Side-chain edits at an antibody interface with the CUB domain of human complement C1s

The starting design was an antibody Fv set against a surface of strands and loops on the CUB domain of human complement C1s. All structures and binding effects described here were computed, and none was measured.

Target sequence: CSGDVFTALIGEIASPNYPKPYPENSRCEYQIRLEKGFQVVVTLRREDFDVEAADSAGNCLDSLVFVAGDRQFGPYCGHGFPGPLNIETKSNALDIIFQTDLTGQKKGWKLRYHGD

Starting design: VH: QVQLVQSGAEVKKPGASVKVSCKASGYTFTSYGIHWVRQAPGQGLEWMGTILPLVGKPNYAQKFQGRVSMTRDTSTSTVYMELSSLRYEDTAVYYCAREPGFDPNSPYGYGYIYFAYWGQGTLVTVSS VL: QSVLTQPASVSGSPGQSITISCTGTSSDVGRYGYVSWYQQHPGKAPKLMIYEDSKRASGVSSRFSGSKSGNTASLTISGLQAEDEADYYCFSDASFSYRVFGGGTKLTVL

Backbone model:
């Protein structure tokens, strides 16, 4: 689940096996690379996200993170996407990182992206 | 409970390099970016750059491109800043500081950067 | 490489209100950026006072308030006290991914 590079102006990306449970002890990396002049906009519906909830200290054990340049969106976890419906990254390049631990597993996530 | 503890003061000669460490505790190290800010004696604060520990990806202020390197060791929850080709004007107190991370109420889907947690500072003196 | 403009010094008497300005552009202080303010006593690390233009950091007295109008951010300290004597810095994080401090303002309490 690493090394995938997405260059289309519109696309859909999901966790492994979605909507079946995602695997434990994994690090998945996805790259979106659009032409300069476009920004990547990520759309992630609340119901299309179920990742193991944070621990009692508020730390995500399994997490979805977006990295655009030196800006990090997330970590995100829990039942239902806690971020906004649309994330405007202000970058033509986005790295998507999904890391999982040994905890109980959920269905994962599905997002759409487009160039703007 | 968040703590950033920096390495001790250093004295270096012009042309040398210095490597300052910043050990984090009290939070999940990879969830937040770490920034470096310096302050020359009697001068203001100067942002040097940042590193995202999750991916090890640095971003440097233009002024320091080519002379600064920021790295991290996730196994020890430590960030490093190395400044090379030292000059007298690099004499300063060097601080590490933690960004706030994600803010779900942001209109752009990301948190804005501010520094609530600071290391104690590391004095680097460049002298002959 | 730009530095946000702050007055080099301001002064006030105990009990008065003072305002420290921080002027930049629409790209840093204005529409596309957010400003935070830091207090620094001699020999100490900076302390966050205000973030996201006007939000007070945890444990900061309500005597401190932040505001922004156009390309100018302002830190206002009411009921000035001796311990407020320090250096004050504004900082901008703008949507264009660069970060800059103001030049700093020395506040003297007379």

Residues are numbered sequentially along each chain. The interface centred on target Asp70, in a loop, and the adjoining strand of Arg71, Gln72 and Phe73. Heavy-chain Thr50, Leu52 and Asn59 surrounded Asp70, and heavy-chain Ser31 hydrogen-bonded through its backbone to Gln72. Light-chain Arg99 and Asp93 formed salt bridges with Asp70 and Arg71, respectively. Around this centre, heavy-chain Leu54, Phe102 and Tyr110 made largely nonpolar contacts, and heavy-chain Thr28 hydrogen-bonded to target Asn59.

1. With heavy-chain Leu54→Gln / Phe102→Leu, predicted affinity fell sharply from that of the starting design. Leu54 in CDR-H2 had rested on target Val65, and Phe102 in CDR-H3 on Tyr76 and Gly83. The variant could not be placed reliably on the target. One nonpolar contact had become polar and another had lost its ring, so either edit could have been responsible.

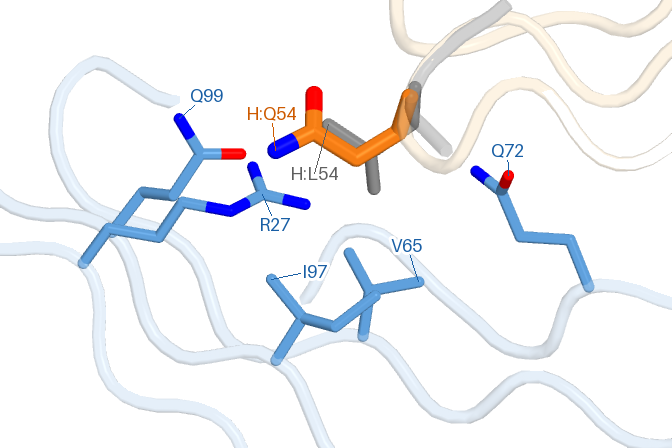
Heavy-chain Leu54→Gln laid onto the earlier pose near target Val65 and Ile97, with the old side chain gray, the new one orange and target residues blue. Only one of the repeated predictions is pictured each time, with dashes for its possible hydrogen bonds; the text counts only contacts that most of the models share.

2. Heavy-chain Leu52→Gln / Asn59→Met was predicted to be very harmful. Both positions lie in CDR-H2, where Leu52 had lain against target Asp70 and Gln72, and Asn59 had hydrogen-bonded to Asp70. No dependable binding mode emerged. Methionine cannot replace the amide's hydrogen bond and glutamine is more polar than leucine, which plausibly unsettled the centre of the interface.

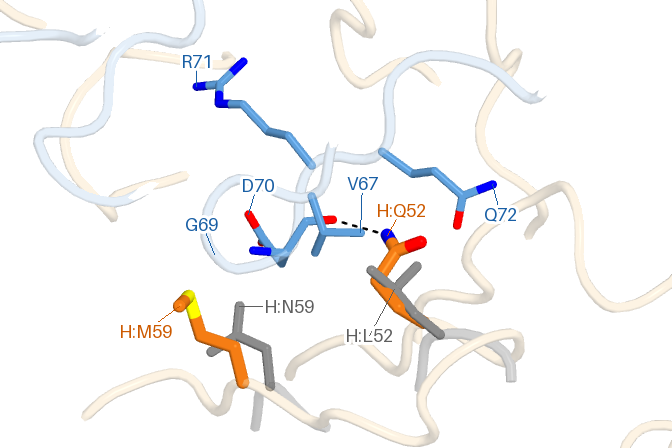
Heavy-chain Leu52→Gln / Asn59→Met beside target Asp70 and Gln72.

3. Heavy-chain Lys57→Tyr / Gly109→Arg / Gly111→Asp, with light-chain Ser97→Trp, lowered predicted affinity. All four original residues had only grazed the target: Lys57 at Gly69, Gly109 around Phe73 and Tyr76, and the other two at Arg71. The variant's position was uncertain. Charged side chains in place of two glycines may have crowded or reshaped CDR-H3, but the contacts did not establish a cause.

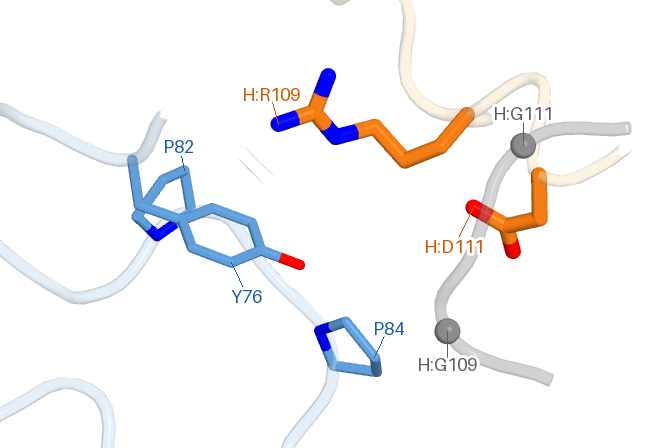
Heavy-chain Gly109→Arg / Gly111→Asp laid onto the earlier pose near target Tyr76, Pro82 and Pro84.

4. Predicted affinity rose with heavy-chain Leu54→Ile / Tyr110→Phe, and this design became the running best. Ile54 kept the contact with target Val65, reached Ile97 and made a backbone hydrogen bond to Arg27. Heavy-chain Leu52 and Val55 also gained contact with Val67, although Thr28 lost its hydrogen bond. Phe110 lay against target Arg71 and Phe73 as tyrosine had. Fuller packing on the hydrophobic strand residues was a likely explanation, though neither edit was tested alone.

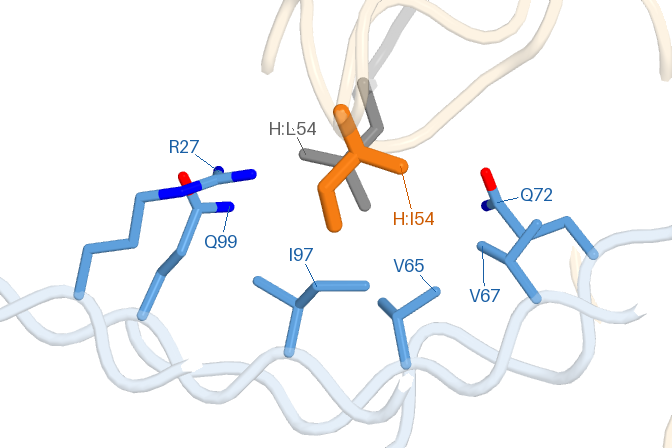
Heavy-chain Leu54→Ile among target Arg27, Val65, Val67 and Ile97.

5. Heavy-chain Asn59→Leu / Glu99→Thr / Phe102→Tyr, with light-chain Phe96→Leu, was predicted to be harmful. Leu59 still touched target Asp70 but could not hydrogen-bond to it, and light-chain Leu96 lost phenylalanine's contact with that residue. Tyr102 gained a hydrogen bond to the backbone of target Pro82 while giving up packing on Gly74, Tyr76 and Gly83. Position 99 contributed little before or after. The lost interactions apparently outweighed the new ones.

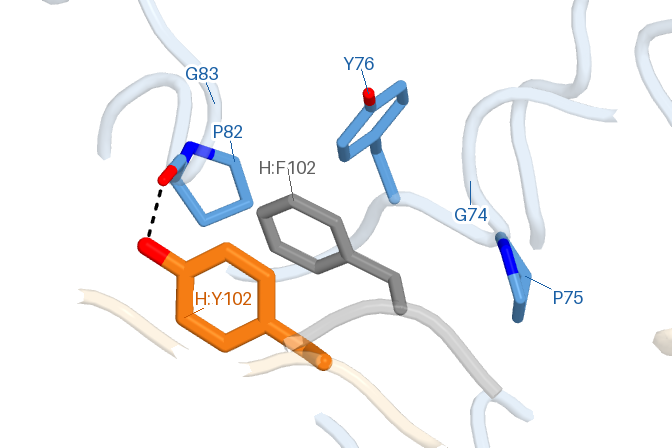
Heavy-chain Phe102→Tyr beside target Gly74, Tyr76, Pro82 and Gly83.

6. Heavy-chain Tyr32→Ala / Tyr108→Thr / Phe110→Tyr, with light-chain Phe96→Asp, was predicted to be helpful and was carried forward. The edited residues themselves ended with little or no target contact: position 110 left Arg71 and Phe73, and light-chain position 96 left Asp70. Elsewhere, heavy-chain Thr30 and Gly111 gained backbone hydrogen bonds to target Gln72 and Arg71, while Gly109 lost one to Tyr76. Removing bulky rings may have let the loops settle against the central strand, but no single edit could be credited.

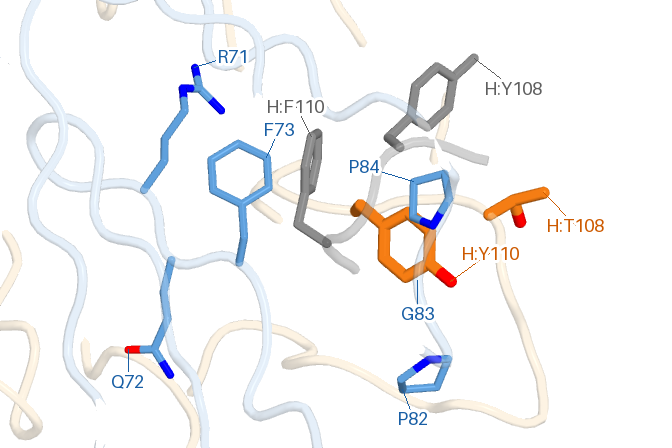
Heavy-chain Phe110→Tyr / Tyr108→Thr with target Arg71, Phe73 and Pro84.

7. A steep fall in predicted affinity followed heavy-chain Thr50→Asp / Leu52→Ser. Both original residues had pressed against target Asp70, and Leu52 had also covered Val67 and Gln72. The variant found no convincing fit. A new carboxylate beside Asp70 would be expected to repel it, and serine is too small and polar to replace leucine's packing.

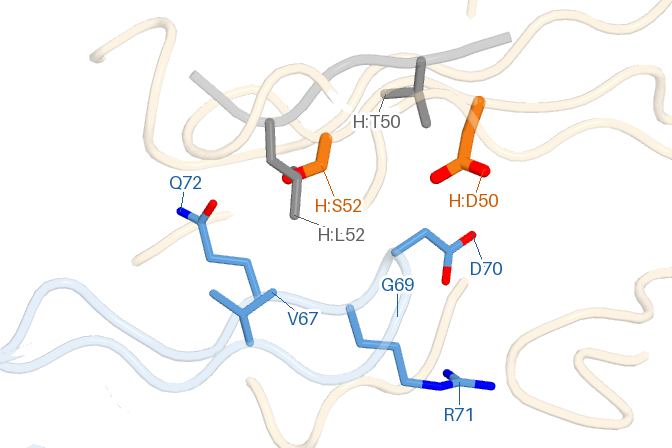
Heavy-chain Thr50→Asp / Leu52→Ser near target Val67, Asp70 and Gln72.

8. Predicted affinity declined with heavy-chain Ser31→Leu / Leu52→Tyr. Leu31 in CDR-H1 preserved serine's contacts with target Gln72 and Pro75. Tyr52 kept leucine's contacts, reached Arg71 and hydrogen-bonded to the backbone of Asp70, as light-chain Arg99 now also did. However, heavy-chain Thr50 and Asn59 lost their packing and hydrogen bond, respectively, to Asp70, and Thr30 lost its bond to Gln72. The larger ring seemed to gain contacts at its neighbours' expense.

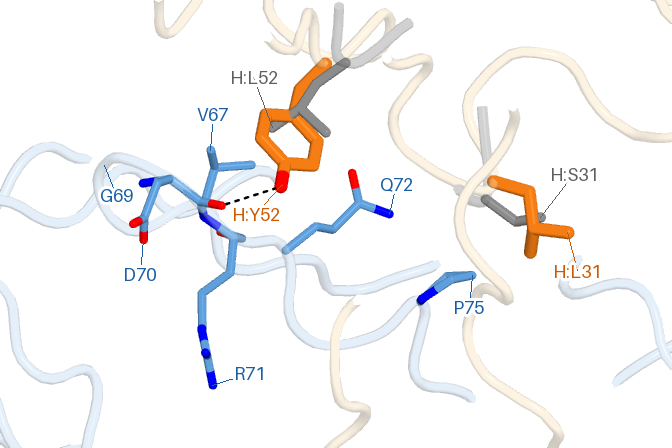
Heavy-chain Ser31→Leu / Leu52→Tyr with target Val67, Asp70, Gln72 and Pro75.

9. Heavy-chain Ser31→Gly / Glu99→Tyr was also predicted to be harmful. Gly31 retained the backbone hydrogen bond to target Gln72 but, having no side chain, no longer packed against Pro75. Tyr99 merely brushed Gln72, as glutamate had, and heavy-chain Phe102 lost contact with target Tyr76. Thinner coverage of this target loop may have accounted for the decline.

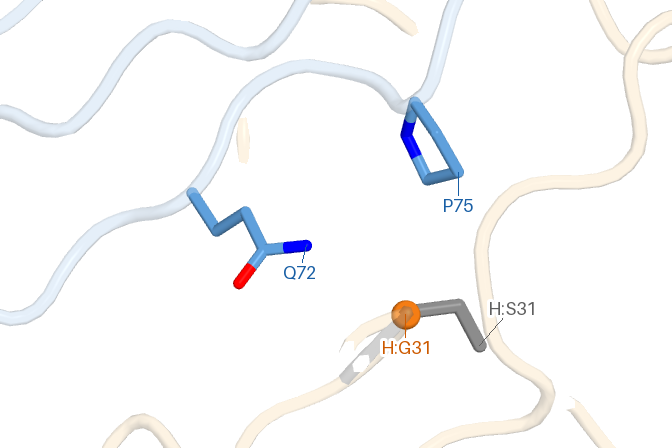
Heavy-chain Ser31→Gly beside target Gln72 and Pro75.

10. Heavy-chain Ile54→Leu, with light-chain Tyr98→Asn, left predicted affinity essentially unchanged, and the running best was retained. Leu54 exchanged isoleucine's contacts with target Arg27 and Ile97 for packing on Val65 and Gln72. Light-chain position 98 stayed clear of the target in both forms. Either branched hydrophobic residue therefore appeared acceptable at position 54, which cautioned against attributing the gain in design 4 to isoleucine alone.

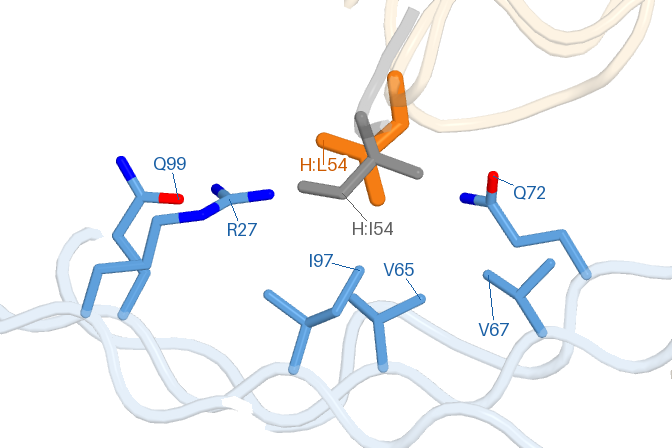
Heavy-chain Ile54→Leu among target Arg27, Val65, Gln72 and Ile97.

11. Heavy-chain Lys57→Arg / Pro58→Thr raised predicted affinity, giving a new running best. Lysine had scarcely reached target Gly69, whereas arginine lay against it, hydrogen-bonded to its backbone and formed a salt bridge with Asp95. The broad guanidinium group can engage several acceptors at once, which presumably offset its proximity to the positive target Arg33. Position 58 made no lasting contact, although replacing proline may have altered the loop.

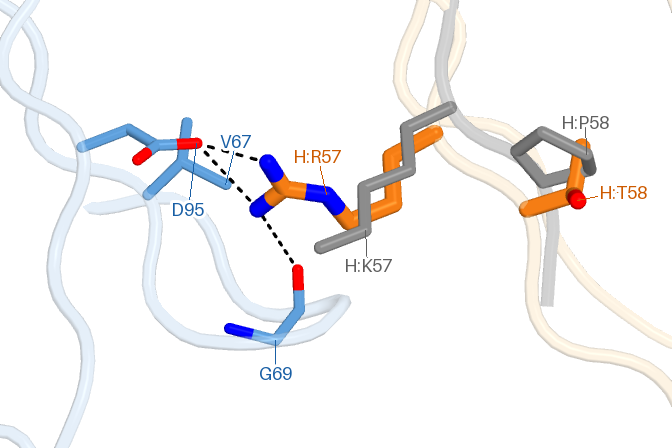
Heavy-chain Lys57→Arg / Pro58→Thr near target Val67, Gly69 and Asp95.

12. With heavy-chain Ala32→Pro / Gly33→Ala, predicted affinity dropped substantially. Both new residues only skimmed target Gln72, much as Ala32 had. Heavy-chain Thr30 lost its backbone hydrogen bond to Gln72, and Phe102 its contact with target Gly74. Both edits restrict backbone geometry and may have distorted CDR-H1, since direct contacts explained little of so large a fall.

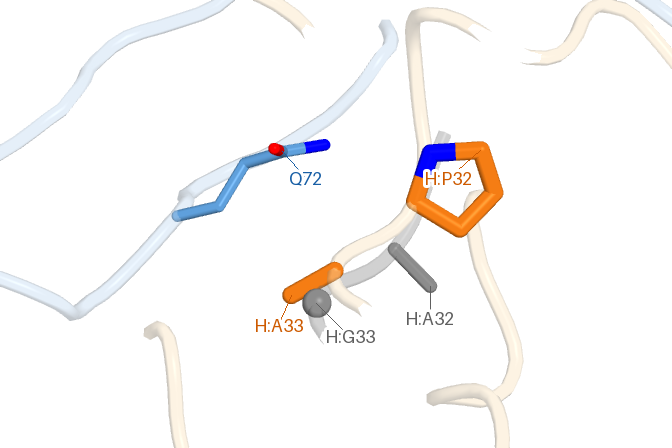
Heavy-chain Ala32→Pro / Gly33→Ala beside target Gln72.

13. Heavy-chain Thr28→Leu / Thr108→Ile was predicted to be harmless but offered no advantage, so it was not kept. In the running best, Thr28 was again hydrogen-bonded to target Asn59, and leucine replaced that bond with packing. Position 108 remained in glancing contact with target Pro84. These peripheral sites seemed to tolerate either polar or nonpolar side chains.

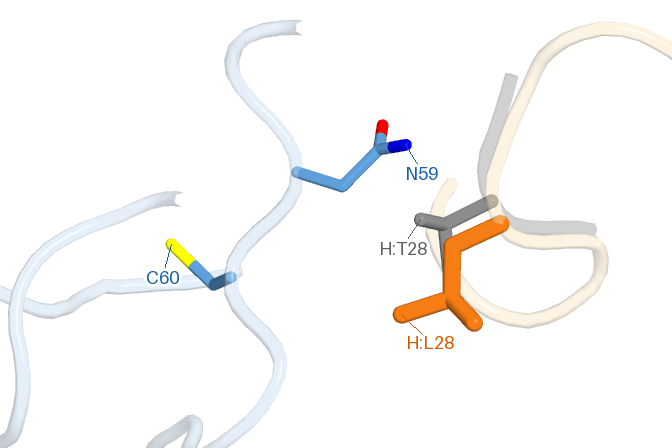
Heavy-chain Thr28→Leu next to target Asn59 and Cys60.

14. Heavy-chain Arg57→Glu, with light-chain Asp93→His, was predicted to be severely harmful. Glu57 lost the salt bridge to target Asp95 and the hydrogen bond to Gly69, and brought a negative charge near Asp70. His93 in CDR-L3 lost the salt bridge to target Arg71. Two complementary charge pairs disappeared together, which probably explained the fall, although their shares could not be separated.

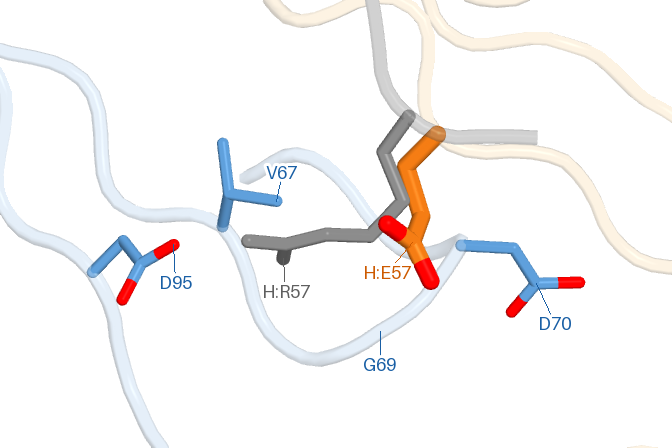
Heavy-chain Arg57→Glu near target Gly69, Asp70 and Asp95.

15. Predicted affinity fell heavily with heavy-chain Leu52→Asn / Phe102→Leu. Leu52 had covered target Val67 and Asp70, and Phe102 had spanned Gly74, Tyr76 and Pro82. The variant could not be positioned with any certainty. The same had happened with every polar, nonaromatic replacement at 52 and with the earlier leucine at 102, suggesting that both nonpolar contacts mattered, though none of these edits was made alone.

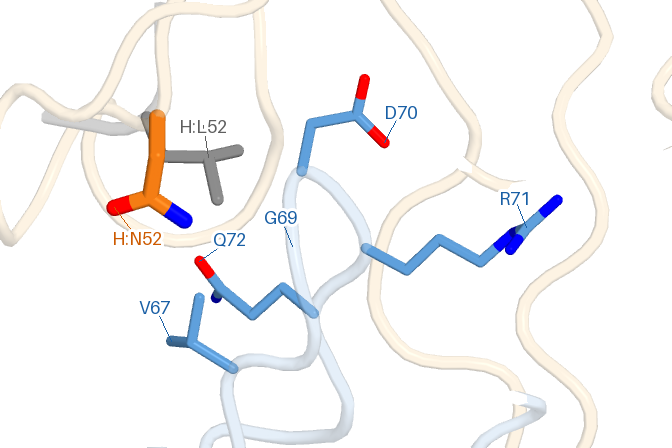
Heavy-chain Leu52→Asn near target Val67, Asp70 and Gln72.

Design 11 was the best overall, with a confidently modelled interface and a predicted affinity far above that of the start. It carried heavy-chain Tyr32→Ala / Leu54→Ile / Lys57→Arg / Pro58→Thr / Tyr108→Thr and light-chain Phe96→Asp, heavy-chain position 110 having returned to tyrosine.

Final design: VH: QVQLVQSGAEVKKPGASVKVSCKASGYTFTSAGIHWVRQAPGQGLEWMGTILPIVGRTNYAQKFQGRVSMTRDTSTSTVYMELSSLRYEDTAVYYCAREPGFDPNSPTGYGYIYFAYWGQGTLVTVSS VL: QSVLTQPASVSGSPGQSITISCTGTSSDVGRYGYVSWYQQHPGKAPKLMIYEDSKRASGVSSRFSGSKSGNTASLTISGLQAEDEADYYCFSDASDSYRVFGGGTKLTVL

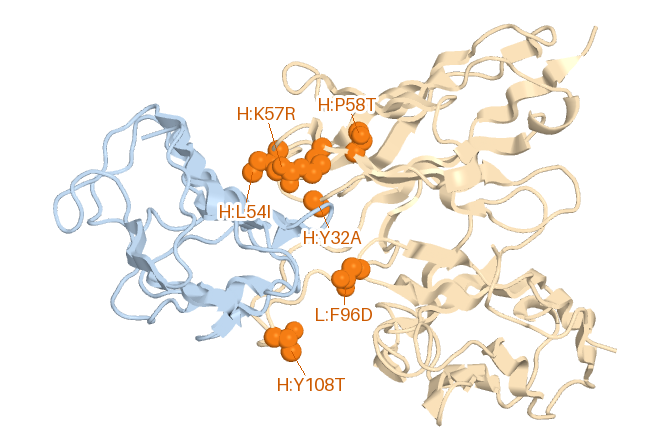
The whole final complex, with the target pale blue, the binder pale orange and side chains that differ from the start as orange spheres.

The predictions favored a binder that met the target's central Asp70, Arg71 and Gln72 with complementary charges and hydrogen bonds. Heavy-chain Thr50 and Asn59 and light-chain Arg99 served Asp70, light-chain Asp93 paired with Arg71, and the backbone at heavy-chain 30, 31 and 111 bonded to the strand. Arginine at heavy-chain 57 extended this network to target Gly69 and Asp95. The flanks favored nonpolar heavy-chain residues: leucine at 52 over Val67, isoleucine or leucine at 54 near Val65, and phenylalanine at 102 against Gly74, Tyr76 and Pro82.

Because edits always came in groups, the warnings remained inferences. The predictions disfavored acidic residues near target Asp70 at heavy-chain 50 or 57, polar or bulky replacements at 52, loss of the amide at 59 or the ring at 102, and loss of the light-chain charge at 93. They also argued against stiffening heavy-chain 32 and 33 or replacing the CDR-H3 glycines at 109 and 111 with charged residues.